Client: A tryptophan on one strand of the target lies within this site, along with two helical stretches. The target is oxidized purine nucleoside triphosphate hydrolase from Microbacteriaceae.

Target sequence: MGLPEVCVVYVLREGPRGTEVLLGRKRRGLGEGRVVAPGGKLEPGESPVDAAVRELHEESGLVARAADLEPRGVLDYSFPHRPAWSQRSHVFLCRRFDGRVTESSELAADFIAVEQVPFERMWDDARLWLPDVLRGGGPVRLRVEFGADLASVASWSPATAQTNVPATSSARSEITEAIESVSE

Starting minibinder, 68 residues: ENLEAGFSPKVRGMARMQLRQVKDWIKKGNYQALLNFLAWAKKNSKRLYGKDVKLFQDFVRELFEKYS

Consultant: All structures and binding effects here come from computed models of the complex, not measurements. Swapped residues are the binder's, and the partners they touch are the target's. Each mutant is compared with the parent sequence, the best design so far.

Client: What about Lys10 to Glu, Met14 to Phe and Arg20 to His, in helix 1?

Consultant: Lys10 sits near the like-charged Arg135, Met14 touches Leu128, and Arg20 hydrogen-bonds to Val153's backbone. The trio is predicted to be damaging. No reliable placement emerges, leaving the cause open.

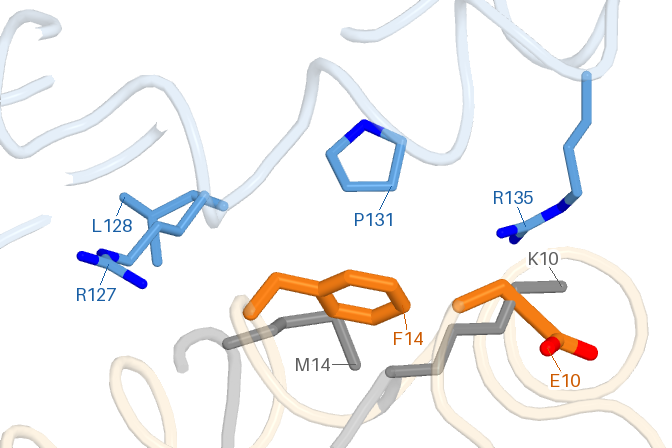
Met14 to Phe and Lys10 to Glu near target Leu128 and Arg135, with old side chains gray, new ones orange and target residues blue. Only one of the repeated predictions is pictured each time, with dashes for its possible hydrogen bonds; the text counts only contacts that most of the models share.

Client: And Arg47 to Pro, in helix 2?

Consultant: Arg47 makes a salt bridge with Asp132 and a backbone hydrogen bond to Arg135. The swap is expected to hurt. The complex becomes uncertain, perhaps because nothing here compensates for losing arginine's contacts.

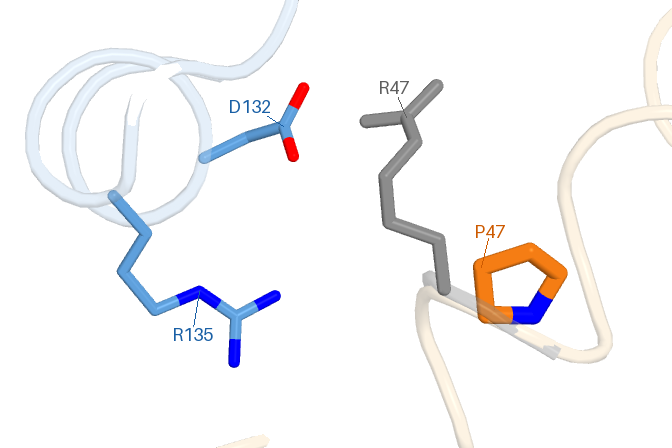
Arg47 to Pro, overlaid on the parent's pose, near target Asp132 and Arg135.

Client: Gln32 to Gly, Asn36 to Gln and Trp40 to Tyr, on the same helix?

Consultant: Gln32 grazes the target's Asn164 to Ala167 loop, Asn36 hydrogen-bonds to Asn164, and Trp40 has no steady partner. This mutant is predicted to be advantageous and becomes the parent sequence. Gln36 meets Pro158 and hydrogen-bonds to Thr160, and Tyr40 brushes Asp132, though Arg20's bond disappears. Glutamine's extra reach may contribute, but no swap is isolated.

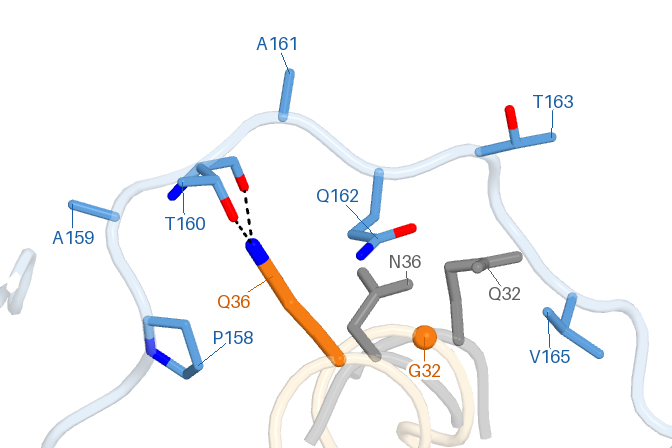
Asn36 to Gln and Gln32 to Gly near target Pro158, Thr160 and Val165.

Client: Leu34 to Ile, Lys42 to Gln and Leu48 to Glu?

Consultant: From helix 2, Leu34 grazes Ile175, Lys42 touches Ser181 and Val182, and Leu48 rests against Asp132. These swaps are expected to hurt badly. The binder has no convincing position; repulsion between Glu48 and target Asp132 is one possible cause.

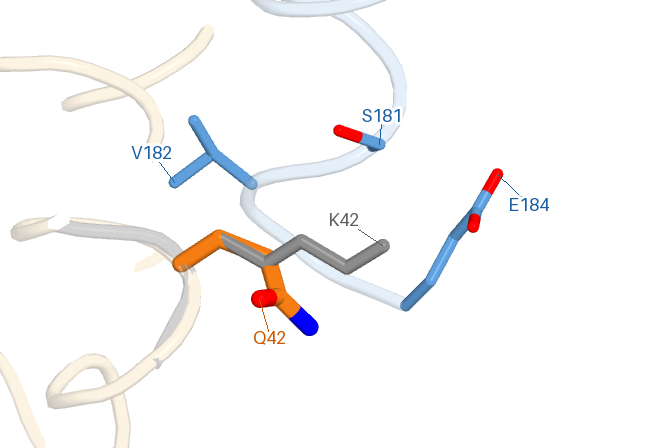
Lys42 to Gln, overlaid on the parent's pose, near target Ser181 and Val182.

Client: Trp25 to Leu, Tyr31 to Val and Gln57 to His, one per helix?

Consultant: Trp25 covers Trp156 through Pro158, and Tyr31 touches Ala167 and Ile175. Gln57 hydrogen-bonds to Ser183 and the backbone of Ile179 and Glu180. The set is predicted to be severely damaging. Docking is unresolved, possibly reflecting lost aromatic surface and altered hydrogen bonding.

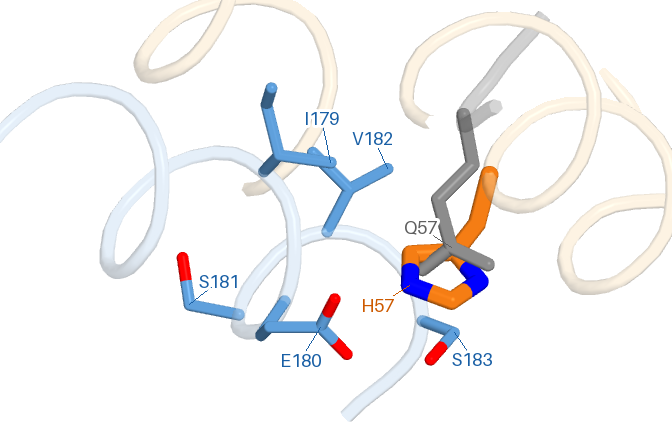
Gln57 to His near target Ile179, Glu180 and Ser183.

Client: How about Arg47 to Tyr with Gln57 to Asn?

Consultant: Arg47 pairs with Asp132, while Gln57 holds the end of the target's last helix. Both together are predicted to be tolerated, and the parent sequence stays. Tyr47 lies against Phe119 and Pro131, and Asn57 keeps bonds to Ile179 and Ser183. New packing may offset the lost salt bridge.

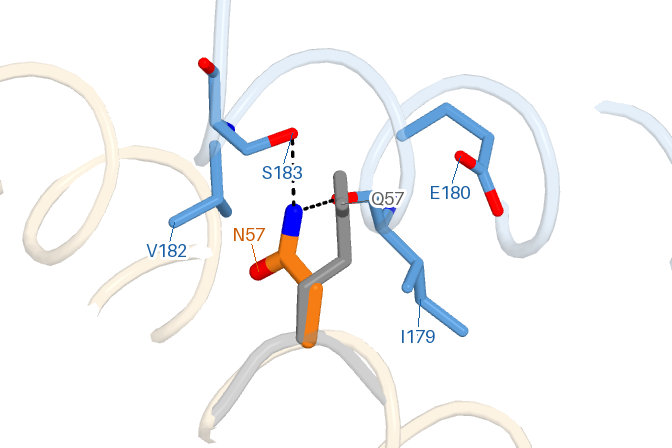
Gln57 to Asn, with the old binder overlaid on the new pose, near target Ile179 and Ser183.

Client: Met17 to Val, Gln21 to His and Gln36 to Leu?

Consultant: In helix 1, Met17 nestles against Arg127, Leu128 and Val153, and Gln21 hydrogen-bonds to Trp156's backbone. Gln36 bonds to Thr160. Changing all three is expected to hurt greatly. No trustworthy arrangement remains, perhaps because valine is short and leucine's side chain cannot hydrogen-bond.

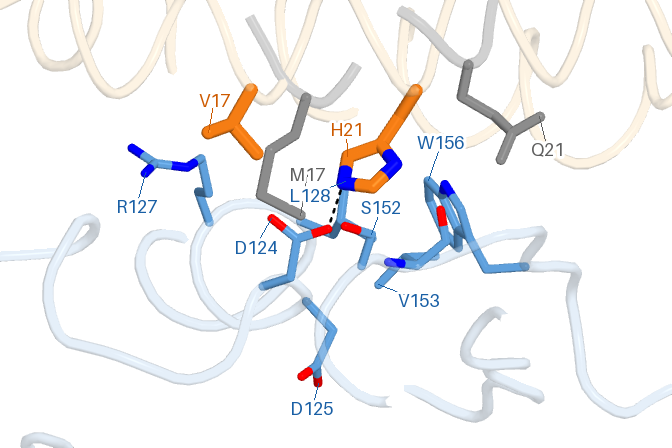
Met17 to Val and Gln21 to His near target Leu128, Val153 and Trp156.

Client: Arg16 to Glu, Trp25 to Tyr and Gln57 to Asn?

Consultant: Arg16 lacks a steady partner, Trp25 covers Trp156, and Gln57 bonds around Ile179. This mutant is predicted to be highly damaging, with no dependable fit. Since Asn57 appears in a tolerated pair, suspicion leans toward the other swaps.

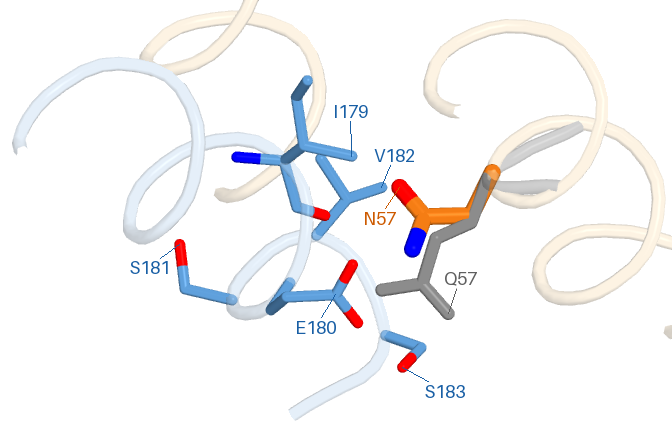
Gln57 to Asn, overlaid on the parent's pose, near target Ile179, Glu180 and Ser183.

Client: Leu34 to Ile, Phe64 to Arg and Ser68 to Pro?

Consultant: Leu34 skims Ile175, helix 3's Phe64 lies against Arg172, Ile175 and Ile179, and the terminal Ser68 hydrogen-bonds to Arg172. The combination is expected to hurt severely. Its geometry is uncertain, but a positive charge plausibly suits neither those isoleucines nor the target's arginine.

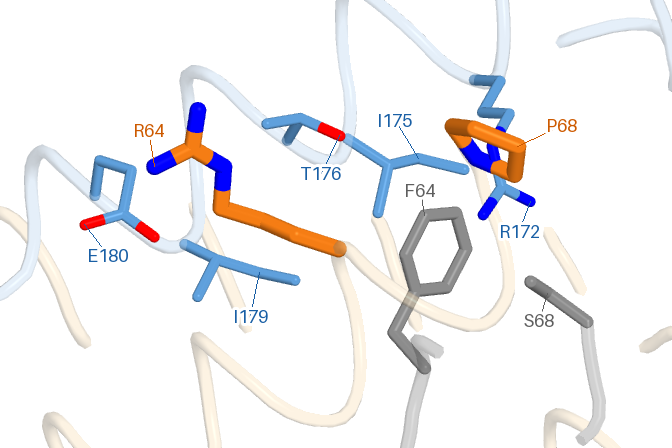
Phe64 to Arg and Ser68 to Pro, overlaid on the parent's pose, near target Arg172, Ile175 and Ile179.

Client: Phe37 to Asp with Arg47 to Asn?

Consultant: Phe37, in helix 2, touches Trp156, and Arg47 pairs with Asp132. These are predicted to be very damaging. No clear binding mode survives; putting a carboxylate against tryptophan's ring may be part of the cost.

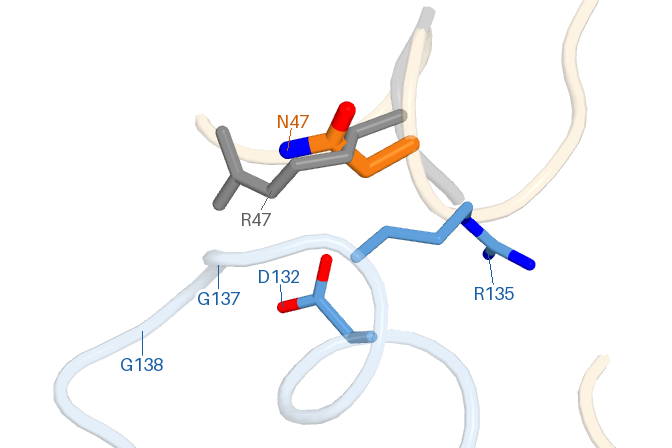
Arg47 to Asn, overlaid on the parent's pose, near target Asp132 and Arg135.

Client: What does Asn30 to Gln do?

Consultant: Asn30 sits in a loop without lasting target contact. The swap is expected to help and is carried forward. Gln30 has no partner either, and binder Ser45 loses its bond to Val182's backbone, so contacts don't explain the gain.

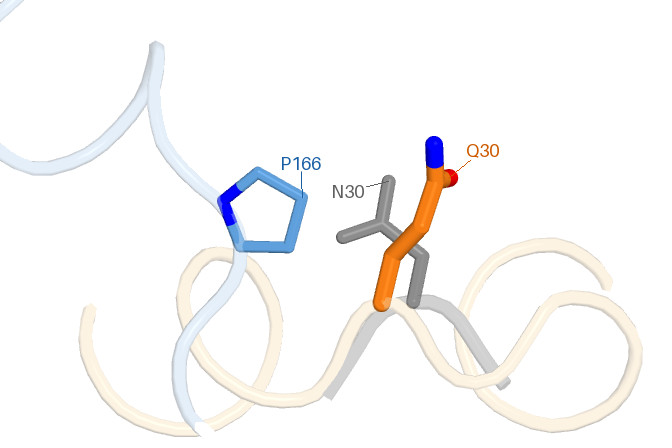
Asn30 to Gln near target Pro166.

Client: Leu35 to Ala, Phe56 to Met and Phe64 to Tyr?

Consultant: Leu35 touches Glu174 and Ile175, Phe56 grazes Val182, and Phe64 meets Arg172, Ile175 and Ile179. This set is predicted to be strongly damaging. Ala35 scarcely reaches Ile175, Met56 has no steady contact, and Tyr64 keeps only the isoleucines. Thinner packing along that target helix is the likely reason.

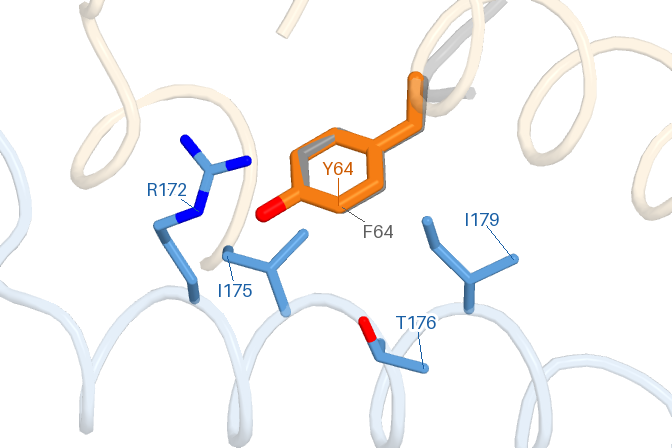
Phe64 to Tyr near target Arg172, Ile175 and Ile179.

Client: And Met17 to Ala alone?

Consultant: Met17 contacts Arg127, Leu128 and Val153, with a backbone hydrogen bond to Trp156. Trimming it is expected to hurt badly. The binder cannot be placed reliably, suggesting this patch needs more hydrophobic bulk than a methyl group.

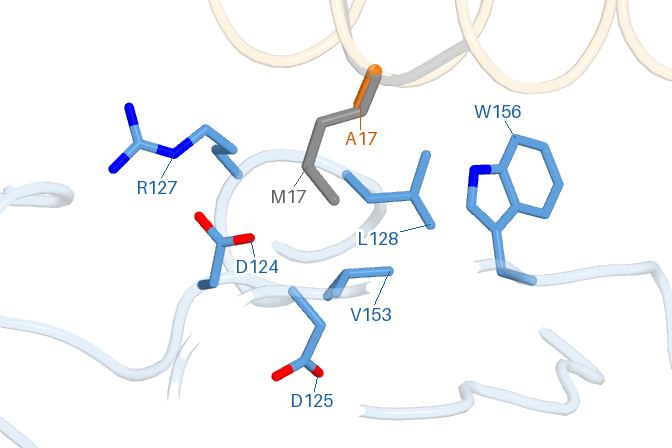
Met17 to Ala, overlaid on the parent's pose, near target Leu128 and Val153.

Client: Arg20 to Gln, Leu38 to Met and Arg47 to Lys?

Consultant: Arg20 again bonds to Val153's backbone, Leu38 sits against Ala178 and Ile179, and Arg47 pairs with Asp132. Though chemically modest, the swaps are predicted to be severely damaging. Without a credible structure, the blame cannot be assigned.

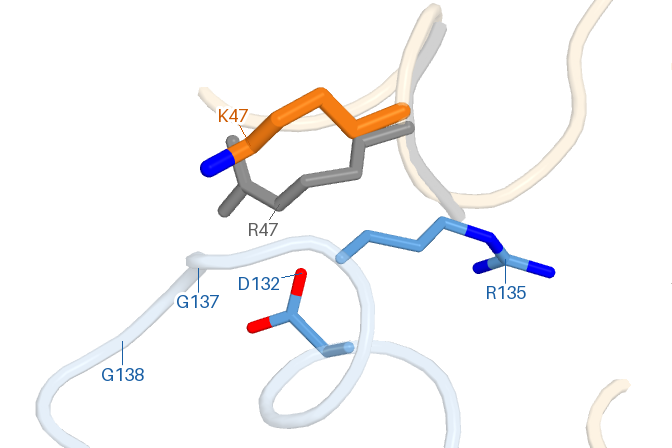
Arg47 to Lys near target Asp132 and Arg135.

Client: Met17 to Leu, Leu55 to Lys and Ser68 to Gln?

Consultant: Met17 occupies the target's Leu128 patch, Leu55 in helix 3 has no steady partner, and Ser68 bonds to Arg172. The trio is predicted to be advantageous and joins the parent sequence. Leu17 keeps Arg127, Leu128 and the Trp156 bond, Lys55 stays unengaged, and Gln68 only brushes Arg172. Leucine apparently supplies enough bulk, but the gain's source is unclear.

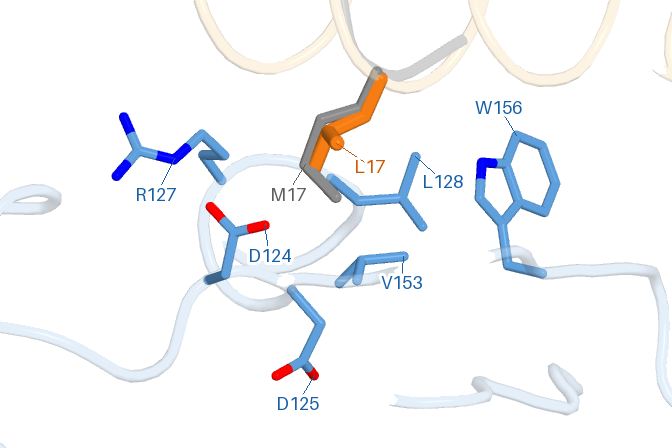
Met17 to Leu near target Arg127, Leu128 and Trp156.

Client: Gln18 to Tyr with Gln57 to Arg?

Consultant: Gln18 touches Trp156, and Gln57 bonds to Ile179, Glu180 and Ser183. The pair is expected to hurt. Tyr18 adds a bond to Leu128's backbone and Arg57 a salt bridge with Glu180, but position 57's bonds to the target backbone vanish, as does some packing elsewhere. Those losses may outweigh the additions.

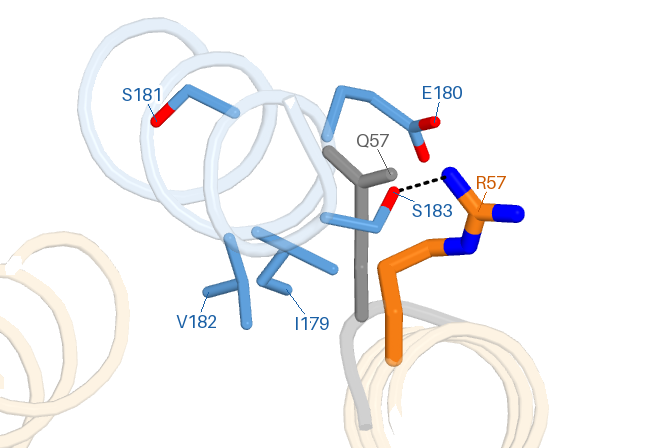
Gln57 to Arg near target Ile179, Glu180 and Ser183.

Client: Ser45 to Met with Arg47 to Pro?

Consultant: Ser45 grazes Val182, while Arg47 engages Asp132, Arg135 and Gly137. Together the swaps are expected to help, and both are kept. Met45 presses against Val182, Pro47 rests on Arg135, and binder Leu17 reaches Val153. Proline alone is predicted to hurt the starting design, so methionine's hydrophobic contact may compensate, although the intervening swaps could also matter.

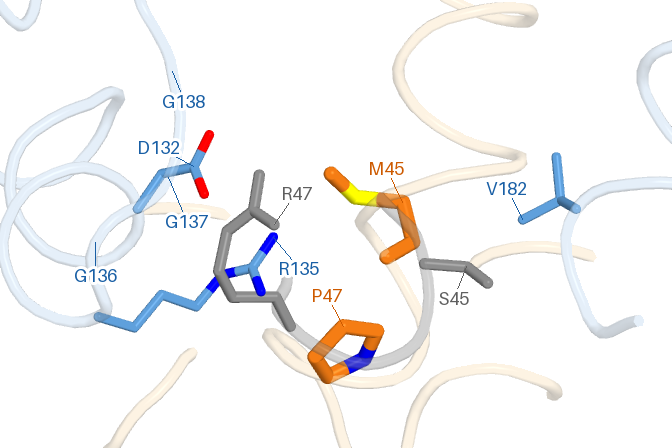
Arg47 to Pro and Ser45 to Met near target Asp132, Arg135 and Val182.

Client: Glu1 to Asp, Lys10 to His and Arg20 to Lys?

Consultant: Only Arg20 has a steady partner, Val153's backbone. The mutant is predicted to be tolerated, leaving the parent sequence unchanged. None of the new residues holds the target, suggesting that hydrogen bond is dispensable.

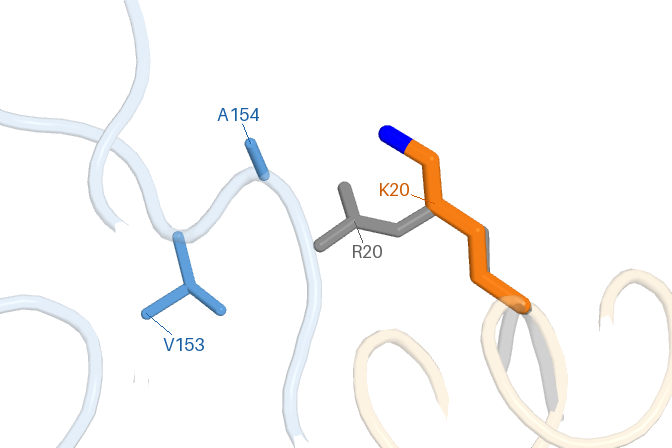
Arg20 to Lys near target Val153 and Ala154.

Client: Which design comes out best?

Consultant: The one carrying Gln30, Gly32, Gln36, Tyr40, Leu17, Lys55, Gln68, Met45 and Pro47. It is predicted to be far better than the start, with a confidently modelled interface.

Its sequence: ENLEAGFSPKVRGMARLQLRQVKDWIKKGQYGALLQFLAYAKKNMKPLYGKDVKKFQDFVRELFEKYQ

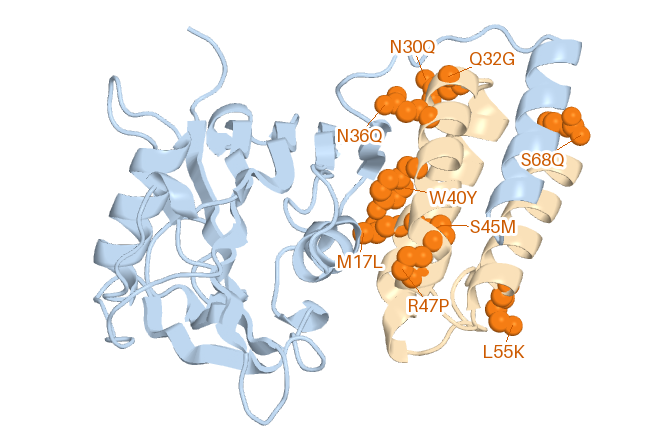
The final complex, with the target pale blue, the binder pale orange and side chains that differ from the start as orange spheres.

Client: So what does this target want from a binder?

Consultant: The predictions favor a sizeable hydrophobic residue, leucine or methionine, at binder position 17 against target Leu128 and Val153. Other preferences rest mostly on combined swaps and are less certain. Around target Trp156, they favor aromatics at binder positions 25 and 37, with glutamines at 21 and 36 bonding to the strand and following loop. Along target Ile175, Ile179 and Val182, they favor a largely hydrophobic face of Tyr31, Leu35, Leu38, Met45 and Phe64, plus an amide at 57 for the target's backbone. Binder position 47 depends on context. The predictions argue against shrinking the hydrophobic anchors, charging positions 37 or 64, or placing an acid beside target Asp132.